Interviewer: The target is a DUF1433 domain-containing protein from the Bacillus cereus group, possibly just one domain of it: MNNKTNEEKEIVAKAEEVTIKYFKEREELDVVITGHEFSPNDFQTVFIDGHVKGDKSKTFGVGIEYGGGEYNISSRSYSKSLKLKE

The starting binder is a nanobody, numbered sequentially along its chain: QVQLQESGGGLVQAGDSLRLSCAASGRTFSINAMGWFRQAPGKEREFVAASSDYIYEADSVKGRFTISRNNAKNTVYLQMNSLKPEDTAVYYCVAATGTSRRGLFYAGFYDYWGQGTQVTVSS

Here is the predicted structure of the unmutated complex.
Amino acid sequence: MNNKTNEEKEIVAKAEEVTIKYFKEREELDVVITGHEFSPNDFQTVFIDGHVKGDKSKTFGVGIEYGGGEYNISSRSYSKSLKLKE
Amino acid sequence: QVQLQESGGGLVQAGDSLRLSCAASGRTFSINAMGWFRQAPGKEREFVAASSDYIYEADSVKGRFTISRNNAKNTVYLQMNSLKPEDTAVYYCVAATGTSRRGLFYAGFYDYWGQGTQVTVSS
């Protein structure tokens, strides 16, 4: 990893915190983060990937918009086995 | 070549529900993903939801809209609950043959588009 990634590491850390908090507070799930992927530069979005703690088949991805200093969920993707609260 | 035909749009009151349907015909075996975009007056097209191996949803509809799919009928559905005036738009059914977890959020990923069905939610 190179030093261009110091800013990216901070973004990922904050996006991961938002993701974990969302699942805990809104979905009542404990989760494990497994990776991330940045969108093309002009979209200022990082996707946080993971699964439900104890069940690797229940996977998710959460899109986090990070421009402007706030970290907001913009989208979700999840395996069909993962049921979210209605 | 795939054809998509939407149905189920209409005029409803805030708080109401609507269910959109979209049937695919033609070379449907090549479809990897089906979903919905919408376009409100004066705005760009906006991703709503999509179904492939995963369920994809925009934050603006979480908890209110549910996408589902009947593969035997090559049909995708969008159940829209707790409708708000800001949900007013033309809703487009979309389909893609490609496989991209992140591409499904973007209009350019989708190879096939329906003609659109109007949903109007009065306050």

Where do they meet?

Designer: The nanobody's CDR2 runs along the target strand from Ile73 to Tyr78 and on to loop residue Lys80. CDR3 reaches a neighbouring patch around target Glu37, Phe43, Phe47 and Asp49. All structures and binding outcomes here come from computed predictions, not measurements. Each candidate is compared with the template, the best design so far.

Interviewer: Take the binder substitution p.Tyr54Lys, in CDR2.

Designer: Predicted affinity is essentially unchanged. Like tyrosine, lysine hydrogen-bonds to target Thr59 and rests against Tyr78 and Ser79. Its long chain and polar tip seem to do the same job, and the template stays.

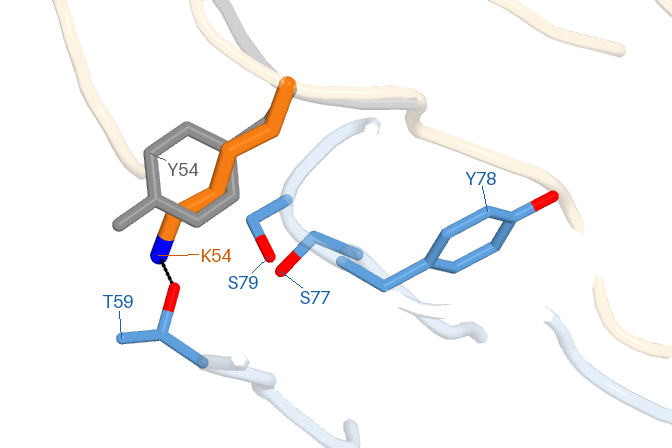
Binder p.Tyr54Lys near target Thr59, Tyr78 and Ser79, with the old side chain gray, the new one orange and target residues blue. These views use one predicted model apiece and draw its polar contacts as dashes; the text counts only contacts that most of the models share.

Interviewer: What about p.Glu57Thr, also in CDR2?

Designer: Predicted affinity falls. The glutamate forms a salt bridge and a backbone hydrogen bond with target Arg76, and leans on Tyr78. Threonine cannot supply that charge, a plausible cause, although this candidate has no reliable modelled position to inspect.

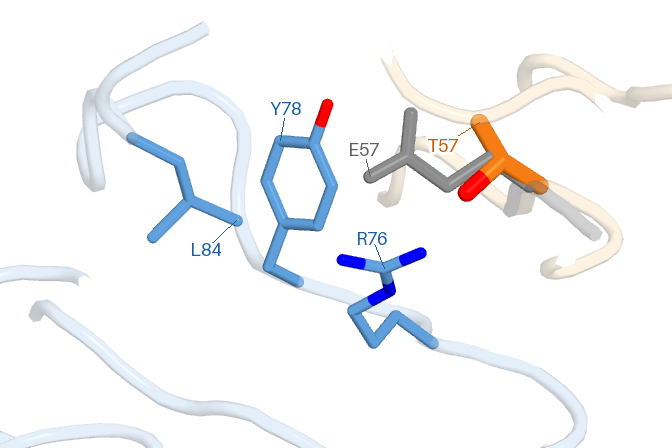
Binder p.Glu57Thr beside target Arg76, Tyr78 and Leu84.

Interviewer: And p.Ser51Thr with p.Ile55Pro, in the same loop?

Designer: The modelled interface deteriorates sharply, leaving the binder's placement uncertain. Ser51 only grazes target Lys80, whereas Ile55 pairs its backbone with target Tyr78 and lies against Tyr78 and Lys80. Proline lacks an amide hydrogen and restricts the backbone, so it may break that pairing, but the substitutions aren't separated.

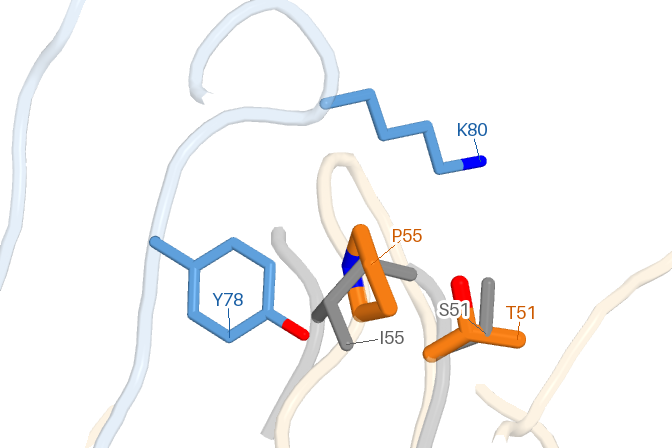
Binder p.Ile55Pro and p.Ser51Thr laid onto the earlier design's pose, with target Tyr78 and Lys80.

Interviewer: Suppose p.Tyr54Leu is combined with p.Tyr106Asp in CDR3.

Designer: Predicted affinity holds steady. Leu54 still touches target Tyr78 and Ser79 without the hydrogen bond to Thr59, which suggests that bond is dispensable. Position 106 trades contact with target Phe43 for a hydrogen bond to Asn41, while approaching the like-charged Asp42. These effects may cancel, and neither substitution is kept.

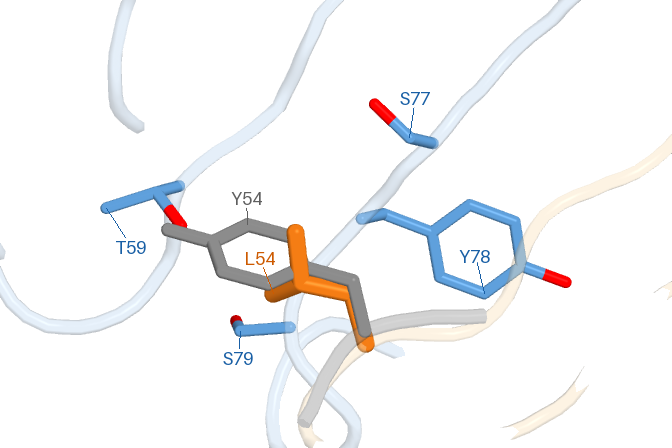
Binder p.Tyr54Leu with target Thr59, Ser77, Tyr78 and Ser79.

Interviewer: How does p.Arg101His fare in CDR3?

Designer: It makes no real difference to predicted affinity. Arginine's salt bridge to target Asp49 disappears, and the shorter histidine finds no lasting partner. Binder Arg102 also pairs with Asp49 in the template, which may make the bridge redundant.

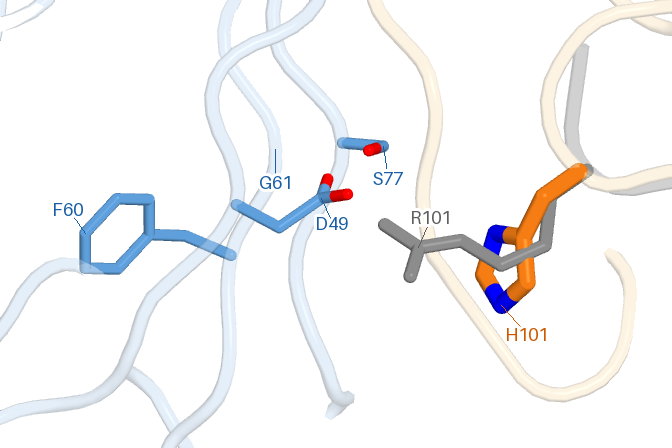
Binder p.Arg101His near target Asp49, Phe60, Gly61 and Ser77.

Interviewer: Consider p.Ala58Gly with p.Asp59Ile, in CDR2.

Designer: The modelled interface is about as good as before. Residue 58 merely brushes the target either way. Ile59 gives up aspartate's salt bridge to target Arg76, but keeps the backbone bond to Ser74 and contact with Ile73 and Ser74. Binder Glu57 now nestles against Arg76. The charge at 59 looks optional, and the template stands.

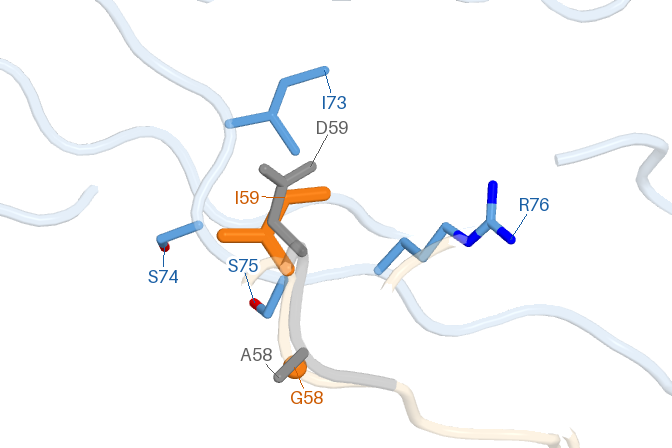
Binder p.Asp59Ile and p.Ala58Gly along target Ile73 to Arg76.

Interviewer: What happens with p.Ile55Leu plus p.Arg102Pro?

Designer: Predicted affinity is lower, and the binder can't be placed with confidence. In CDR3, Arg102 bridges to target Glu37 and Asp49 and lies over Phe47, a reach proline cannot match. Leucine also changes the branching beside target Tyr78 and Lys80, so either substitution could contribute.

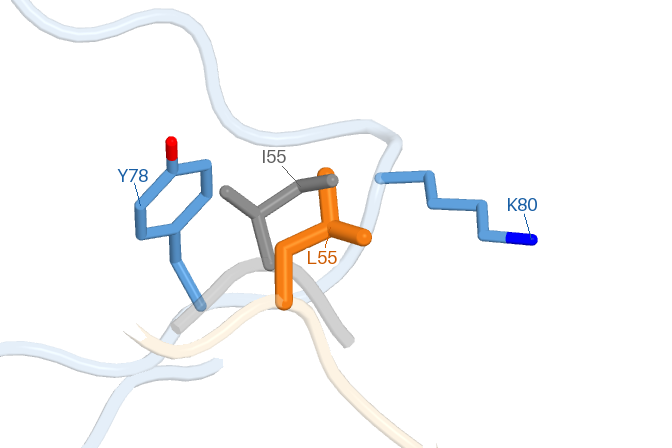
Binder p.Ile55Leu beside target Tyr78 and Lys80.

Interviewer: And p.Glu57Asp by itself?

Designer: Predicted affinity rises substantially, making this the template. Aspartate keeps the salt bridge and backbone bond to target Arg76, and forms a hydrogen bond to Tyr78 where glutamate simply leaned on it. The shorter acid probably suits the spacing here. Further away, binder Tyr106 gains a hydrogen bond to target Ser39 and contact with Asn41 and Asp42.

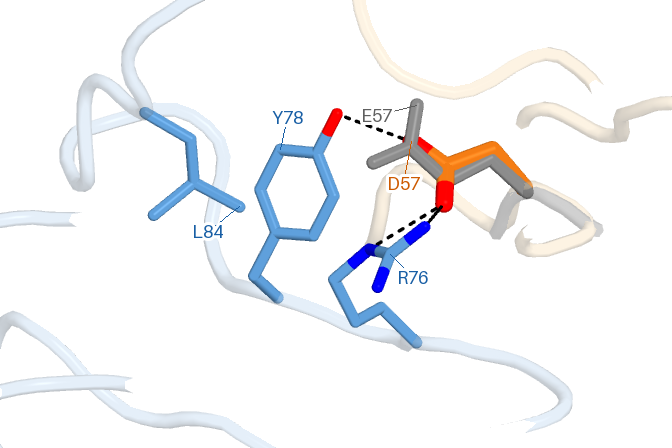
Binder p.Glu57Asp with target Arg76, Tyr78 and Leu84.

Interviewer: What do p.Phe105Pro and p.Tyr106Val do in CDR3?

Designer: Predicted affinity falls steeply, with no dependable binding arrangement. The pair removes the ring lying against target Phe47 and Ser75, along with the tyrosine reaching Ser39, Asn41 and Asp42. Lost surface or a proline-distorted loop could be responsible.

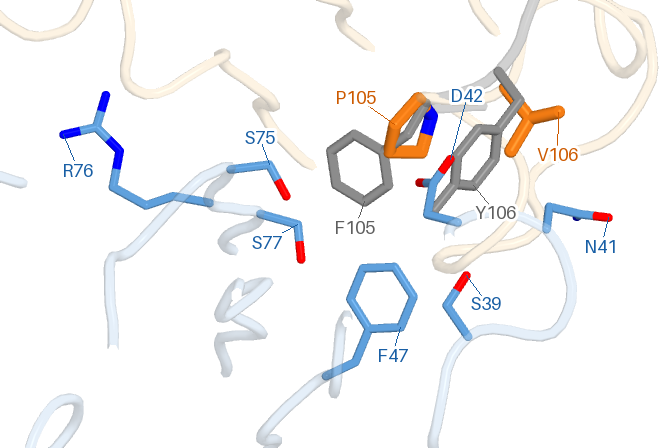
Binder p.Tyr106Val and p.Phe105Pro near target Ser39, Asn41, Asp42, Phe47 and Ser75.

Interviewer: Take p.Asp59Ser with p.Arg102Met.

Designer: The modelled interface deteriorates. Ser59 adds hydrogen bonds to the backbone of target Ile73 and Ser74, but loses the Arg76 bridge. Met102 touches target Glu37, Pro40 and Phe47 without arginine's salt bridges, and binder Asp57 loses its bond to Tyr78. Since an uncharged residue at 59 is tolerated earlier, I suspect the lack of a polar group at 102.

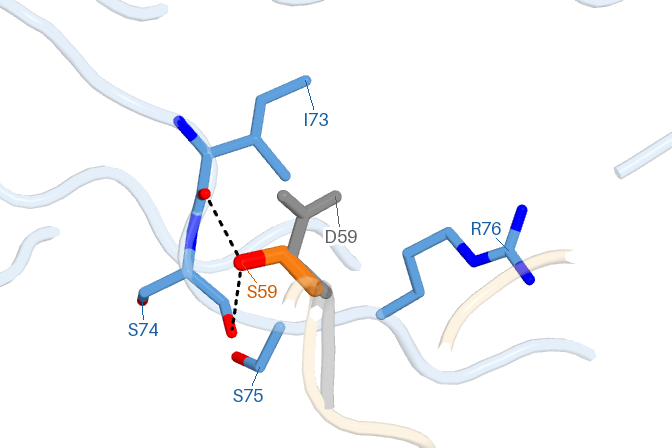
Binder p.Asp59Ser along target Ile73 to Arg76.

Interviewer: At the same positions, what about p.Asp59Glu and p.Arg102Phe?

Designer: Predicted affinity is much lower. Glu59 keeps its backbone bond to target Ser74 but loses Ile73 and Arg76. Phe102 covers target Glu37, Phe47, Asp49 and Gly61, yet offers the acids no polar partner. Binder Lys62, in the framework, also approaches the like-charged target Arg76, and binder residues 54, 57 and 106 lose hydrogen bonds. No single cause stands out.

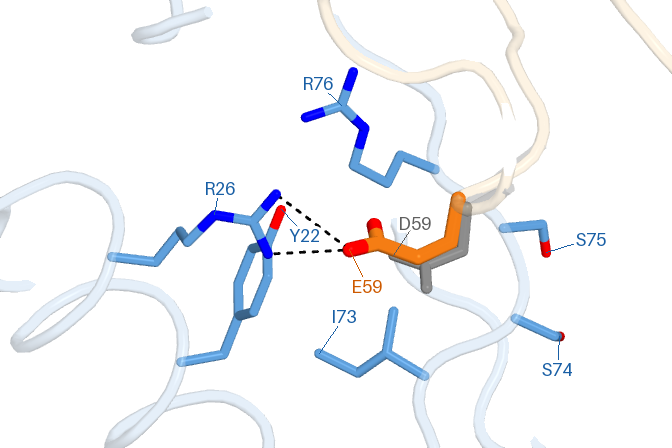
Binder p.Asp59Glu with target Tyr22, Arg26 and Ile73 to Arg76.

Interviewer: How about p.Ser51Trp with p.Arg102Tyr?

Designer: The modelled interface improves, and both enter the template. Trp51 lies against target Lys80, which serine hardly reached, and binder Asp53 gains a backbone hydrogen bond to that lysine. Tyr102 gives up the salt bridges and covers the same patch as phenylalanine, but also hydrogen-bonds to target Asp49. Its hydroxyl may make a ring acceptable beside the acid, though the credit is shared with tryptophan. The gain comes despite binder Tyr54 and Tyr106 losing their bonds to target Thr59 and Ser39.

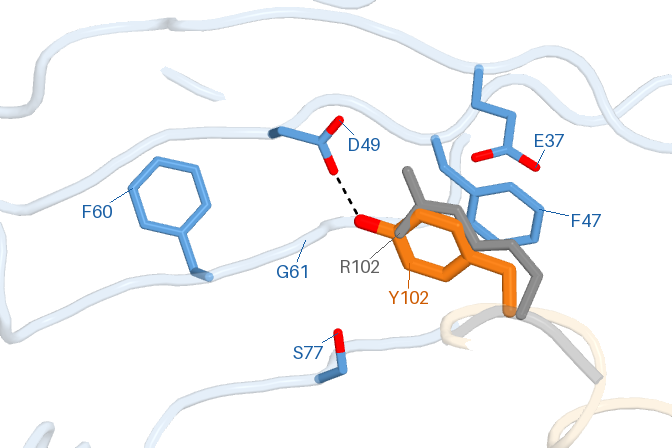
Binder p.Arg102Tyr near target Glu37, Phe47, Asp49 and Gly61.

Interviewer: What comes of p.Ser52Glu with p.Ile55Leu, in CDR2?

Designer: Predicted affinity falls a long way. Yet residue 52 keeps its backbone bond to target Lys80, Leu55 retains isoleucine's contacts with Tyr78 and Lys80, and binder Tyr54 regains its bond to target Thr59. The contacts don't explain the loss.

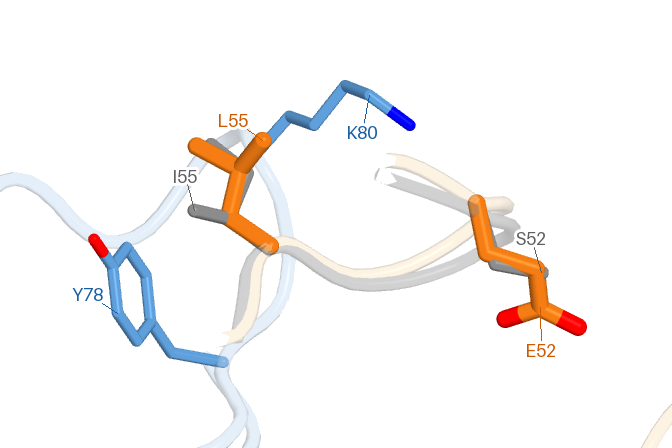
Binder p.Ile55Leu and p.Ser52Glu beside target Tyr78 and Lys80.

Interviewer: And p.Tyr56Phe in CDR2 with p.Phe105Met in CDR3?

Designer: This candidate's predicted affinity is lower. Phe56 still rests on target Ser77, and Met105 on Phe47 and Ser75. One loses a hydroxyl and the other a rigid ring, but their unchanged partners reveal no cause.

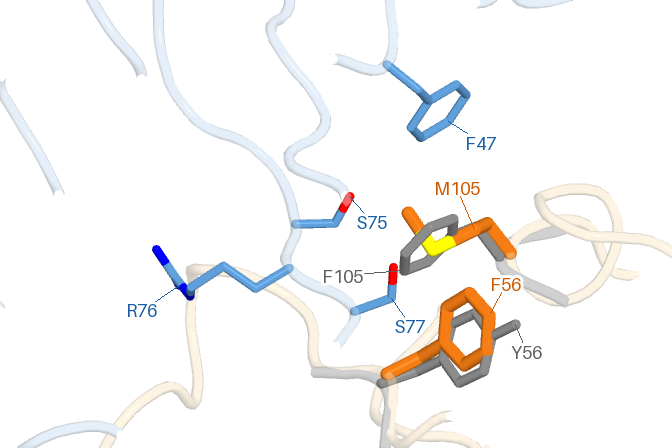
Binder p.Phe105Met and p.Tyr56Phe with target Phe47 and Ser75 to Ser77.

Interviewer: What does p.Asp57Thr do alone?

Designer: The modelled interface deteriorates. The backbone bond to target Arg76 survives, but the salt bridge and the hydrogen bond to Tyr78 go, and binder Lys62 sits near Arg76's like charge. Threonine does worse than either acid here, which suggests that negative charge matters at 57.

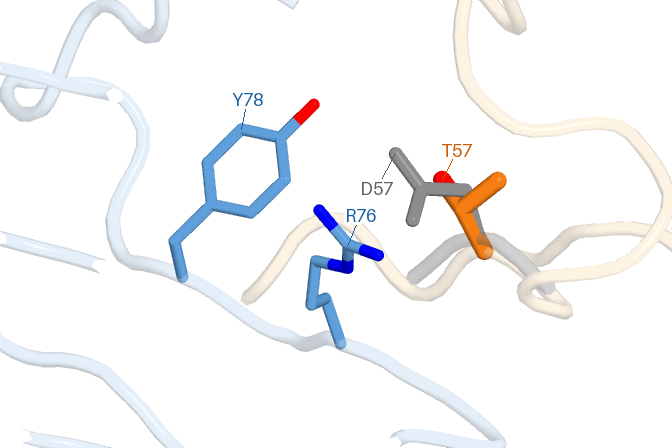
Binder p.Asp57Thr beside target Arg76 and Tyr78.

Interviewer: Suppose p.Tyr56Phe is paired with p.Asp59Gly.

Designer: Predicted affinity stays level, so the template is unchanged. Phe56 maintains contact with target Ser77, while Gly59 keeps only the backbone bond to Ser74. Among other shifts, binder Arg101 regains a bridge to target Asp49. Both substitutions look tolerable, which hints that methionine causes the earlier decline with Phe56.

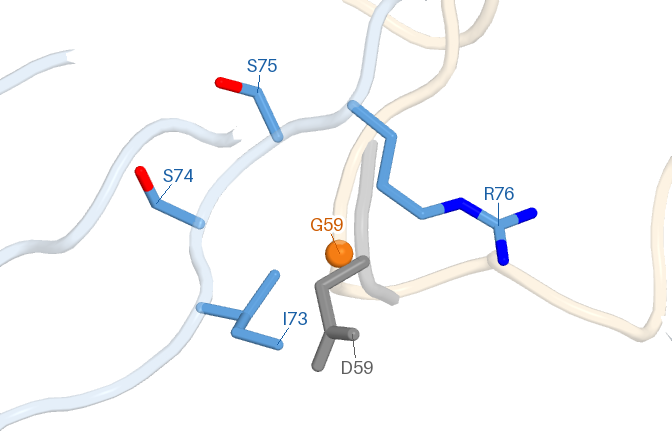
Binder p.Asp59Gly along target Ile73 to Arg76.

Interviewer: What about p.Ser52Tyr with p.Tyr54Leu?

Designer: Predicted affinity is far lower. Tyr52 loses the backbone bond to target Lys80 and scarcely reaches it. Leu54 keeps target Tyr78 and Ser79 and adds Ser77, while binder Tyr102 leaves target Gly61. Leu54 is tolerated in an earlier pair, so I suspect the bulk at 52. That would fit the glutamate candidate too, though neither isolates the position.

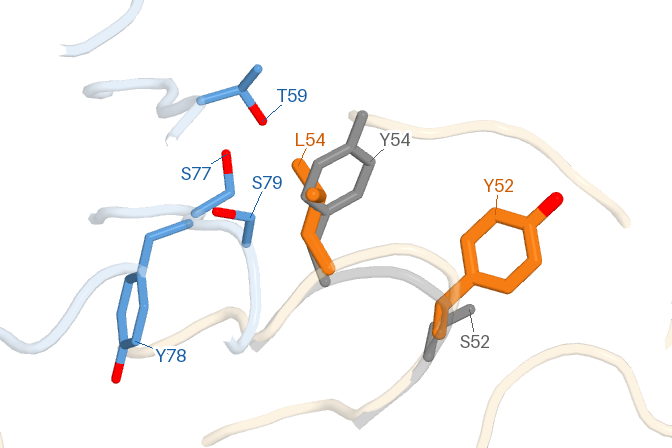
Binder p.Tyr54Leu and p.Ser52Tyr with target Thr59 and Ser77 to Ser79.

Interviewer: How do p.Asp59Ala and p.Phe105Thr fare?

Designer: Predicted affinity rises, and this becomes the template. Ala59 drops the bridge to target Arg76 but preserves the backbone bond to Ser74 and the fit against Ile73 and Ser74. Thr105 only skims target Phe47 and Ser75. Binder Lys62 switches its salt bridge from target Glu27 to Glu86, and binder Asp57 loses its bond to Tyr78. These contacts, mostly losses, don't readily account for the gain.

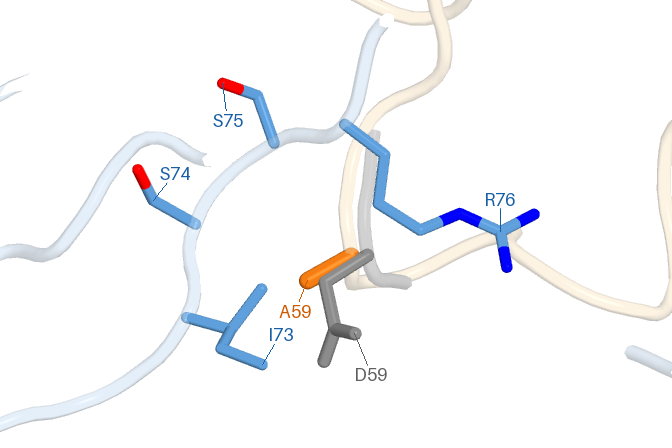
Binder p.Asp59Ala along target Ile73 to Arg76.

Interviewer: And p.Arg101Asp with p.Tyr106Ile?

Designer: The modelled interface deteriorates badly. In this template, Arg101 hydrogen-bonds to target Ser77 and Tyr106 rests on Phe43, and neither replacement holds a stable contact. Binder Tyr102 also slips off target Asp49 and Gly61. Earlier candidates tolerate changes at both positions, so the trouble may be the new acid near target Asp49, or losing both contacts together.

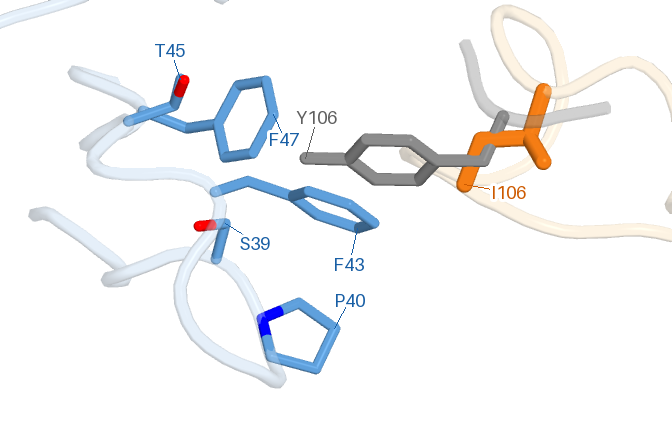
Binder p.Tyr106Ile near target Ser39, Pro40, Phe43, Thr45 and Phe47.

Interviewer: Which design comes out best overall?

Designer: The one carrying p.Ser51Trp, p.Glu57Asp, p.Asp59Ala, p.Arg102Tyr and p.Phe105Thr. Its modelled interface is confident, and its predicted affinity is much higher than the starting nanobody's. Its sequence is: QVQLQESGGGLVQAGDSLRLSCAASGRTFSINAMGWFRQAPGKEREFVAAWSDYIYDAASVKGRFTISRNNAKNTVYLQMNSLKPEDTAVYYCVAATGTSRYGLTYAGFYDYWGQGTQVTVSS

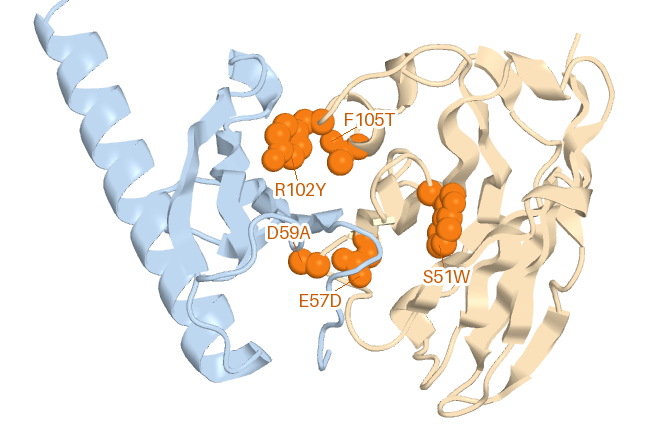
The final complex, with the target pale blue, the binder pale orange and side chains that differ from the start as orange spheres.

Interviewer: What does this target want from a binder?

Designer: The predictions favor a CDR2 whose backbone follows the target strand, with binder residues 55, 57 and 59 bonded to target Tyr78, Arg76 and Ser74. The clearest side-chain preference is a short acid at 57, facing Arg76. Position 59 needs no charge, and alanine serves. Near target Lys80, they favor Trp51, a small Ser52 and Ile55, although that evidence comes from paired substitutions. Position 54 is more permissive, and 56 takes either tyrosine or phenylalanine.

In CDR3, they favor tyrosine at 102, covering target Phe47 while hydrogen-bonding to Asp49. The best design also keeps Arg101 by target Ser77 and Tyr106 against Phe43, and needs no ring at 105.

They argue against threonine at 57 and, less certainly, against proline at 55, 102 or 105, leucine at 55, larger residues at 52, purely nonpolar side chains at 102, methionine at 105, and an acid at 101 combined with isoleucine at 106.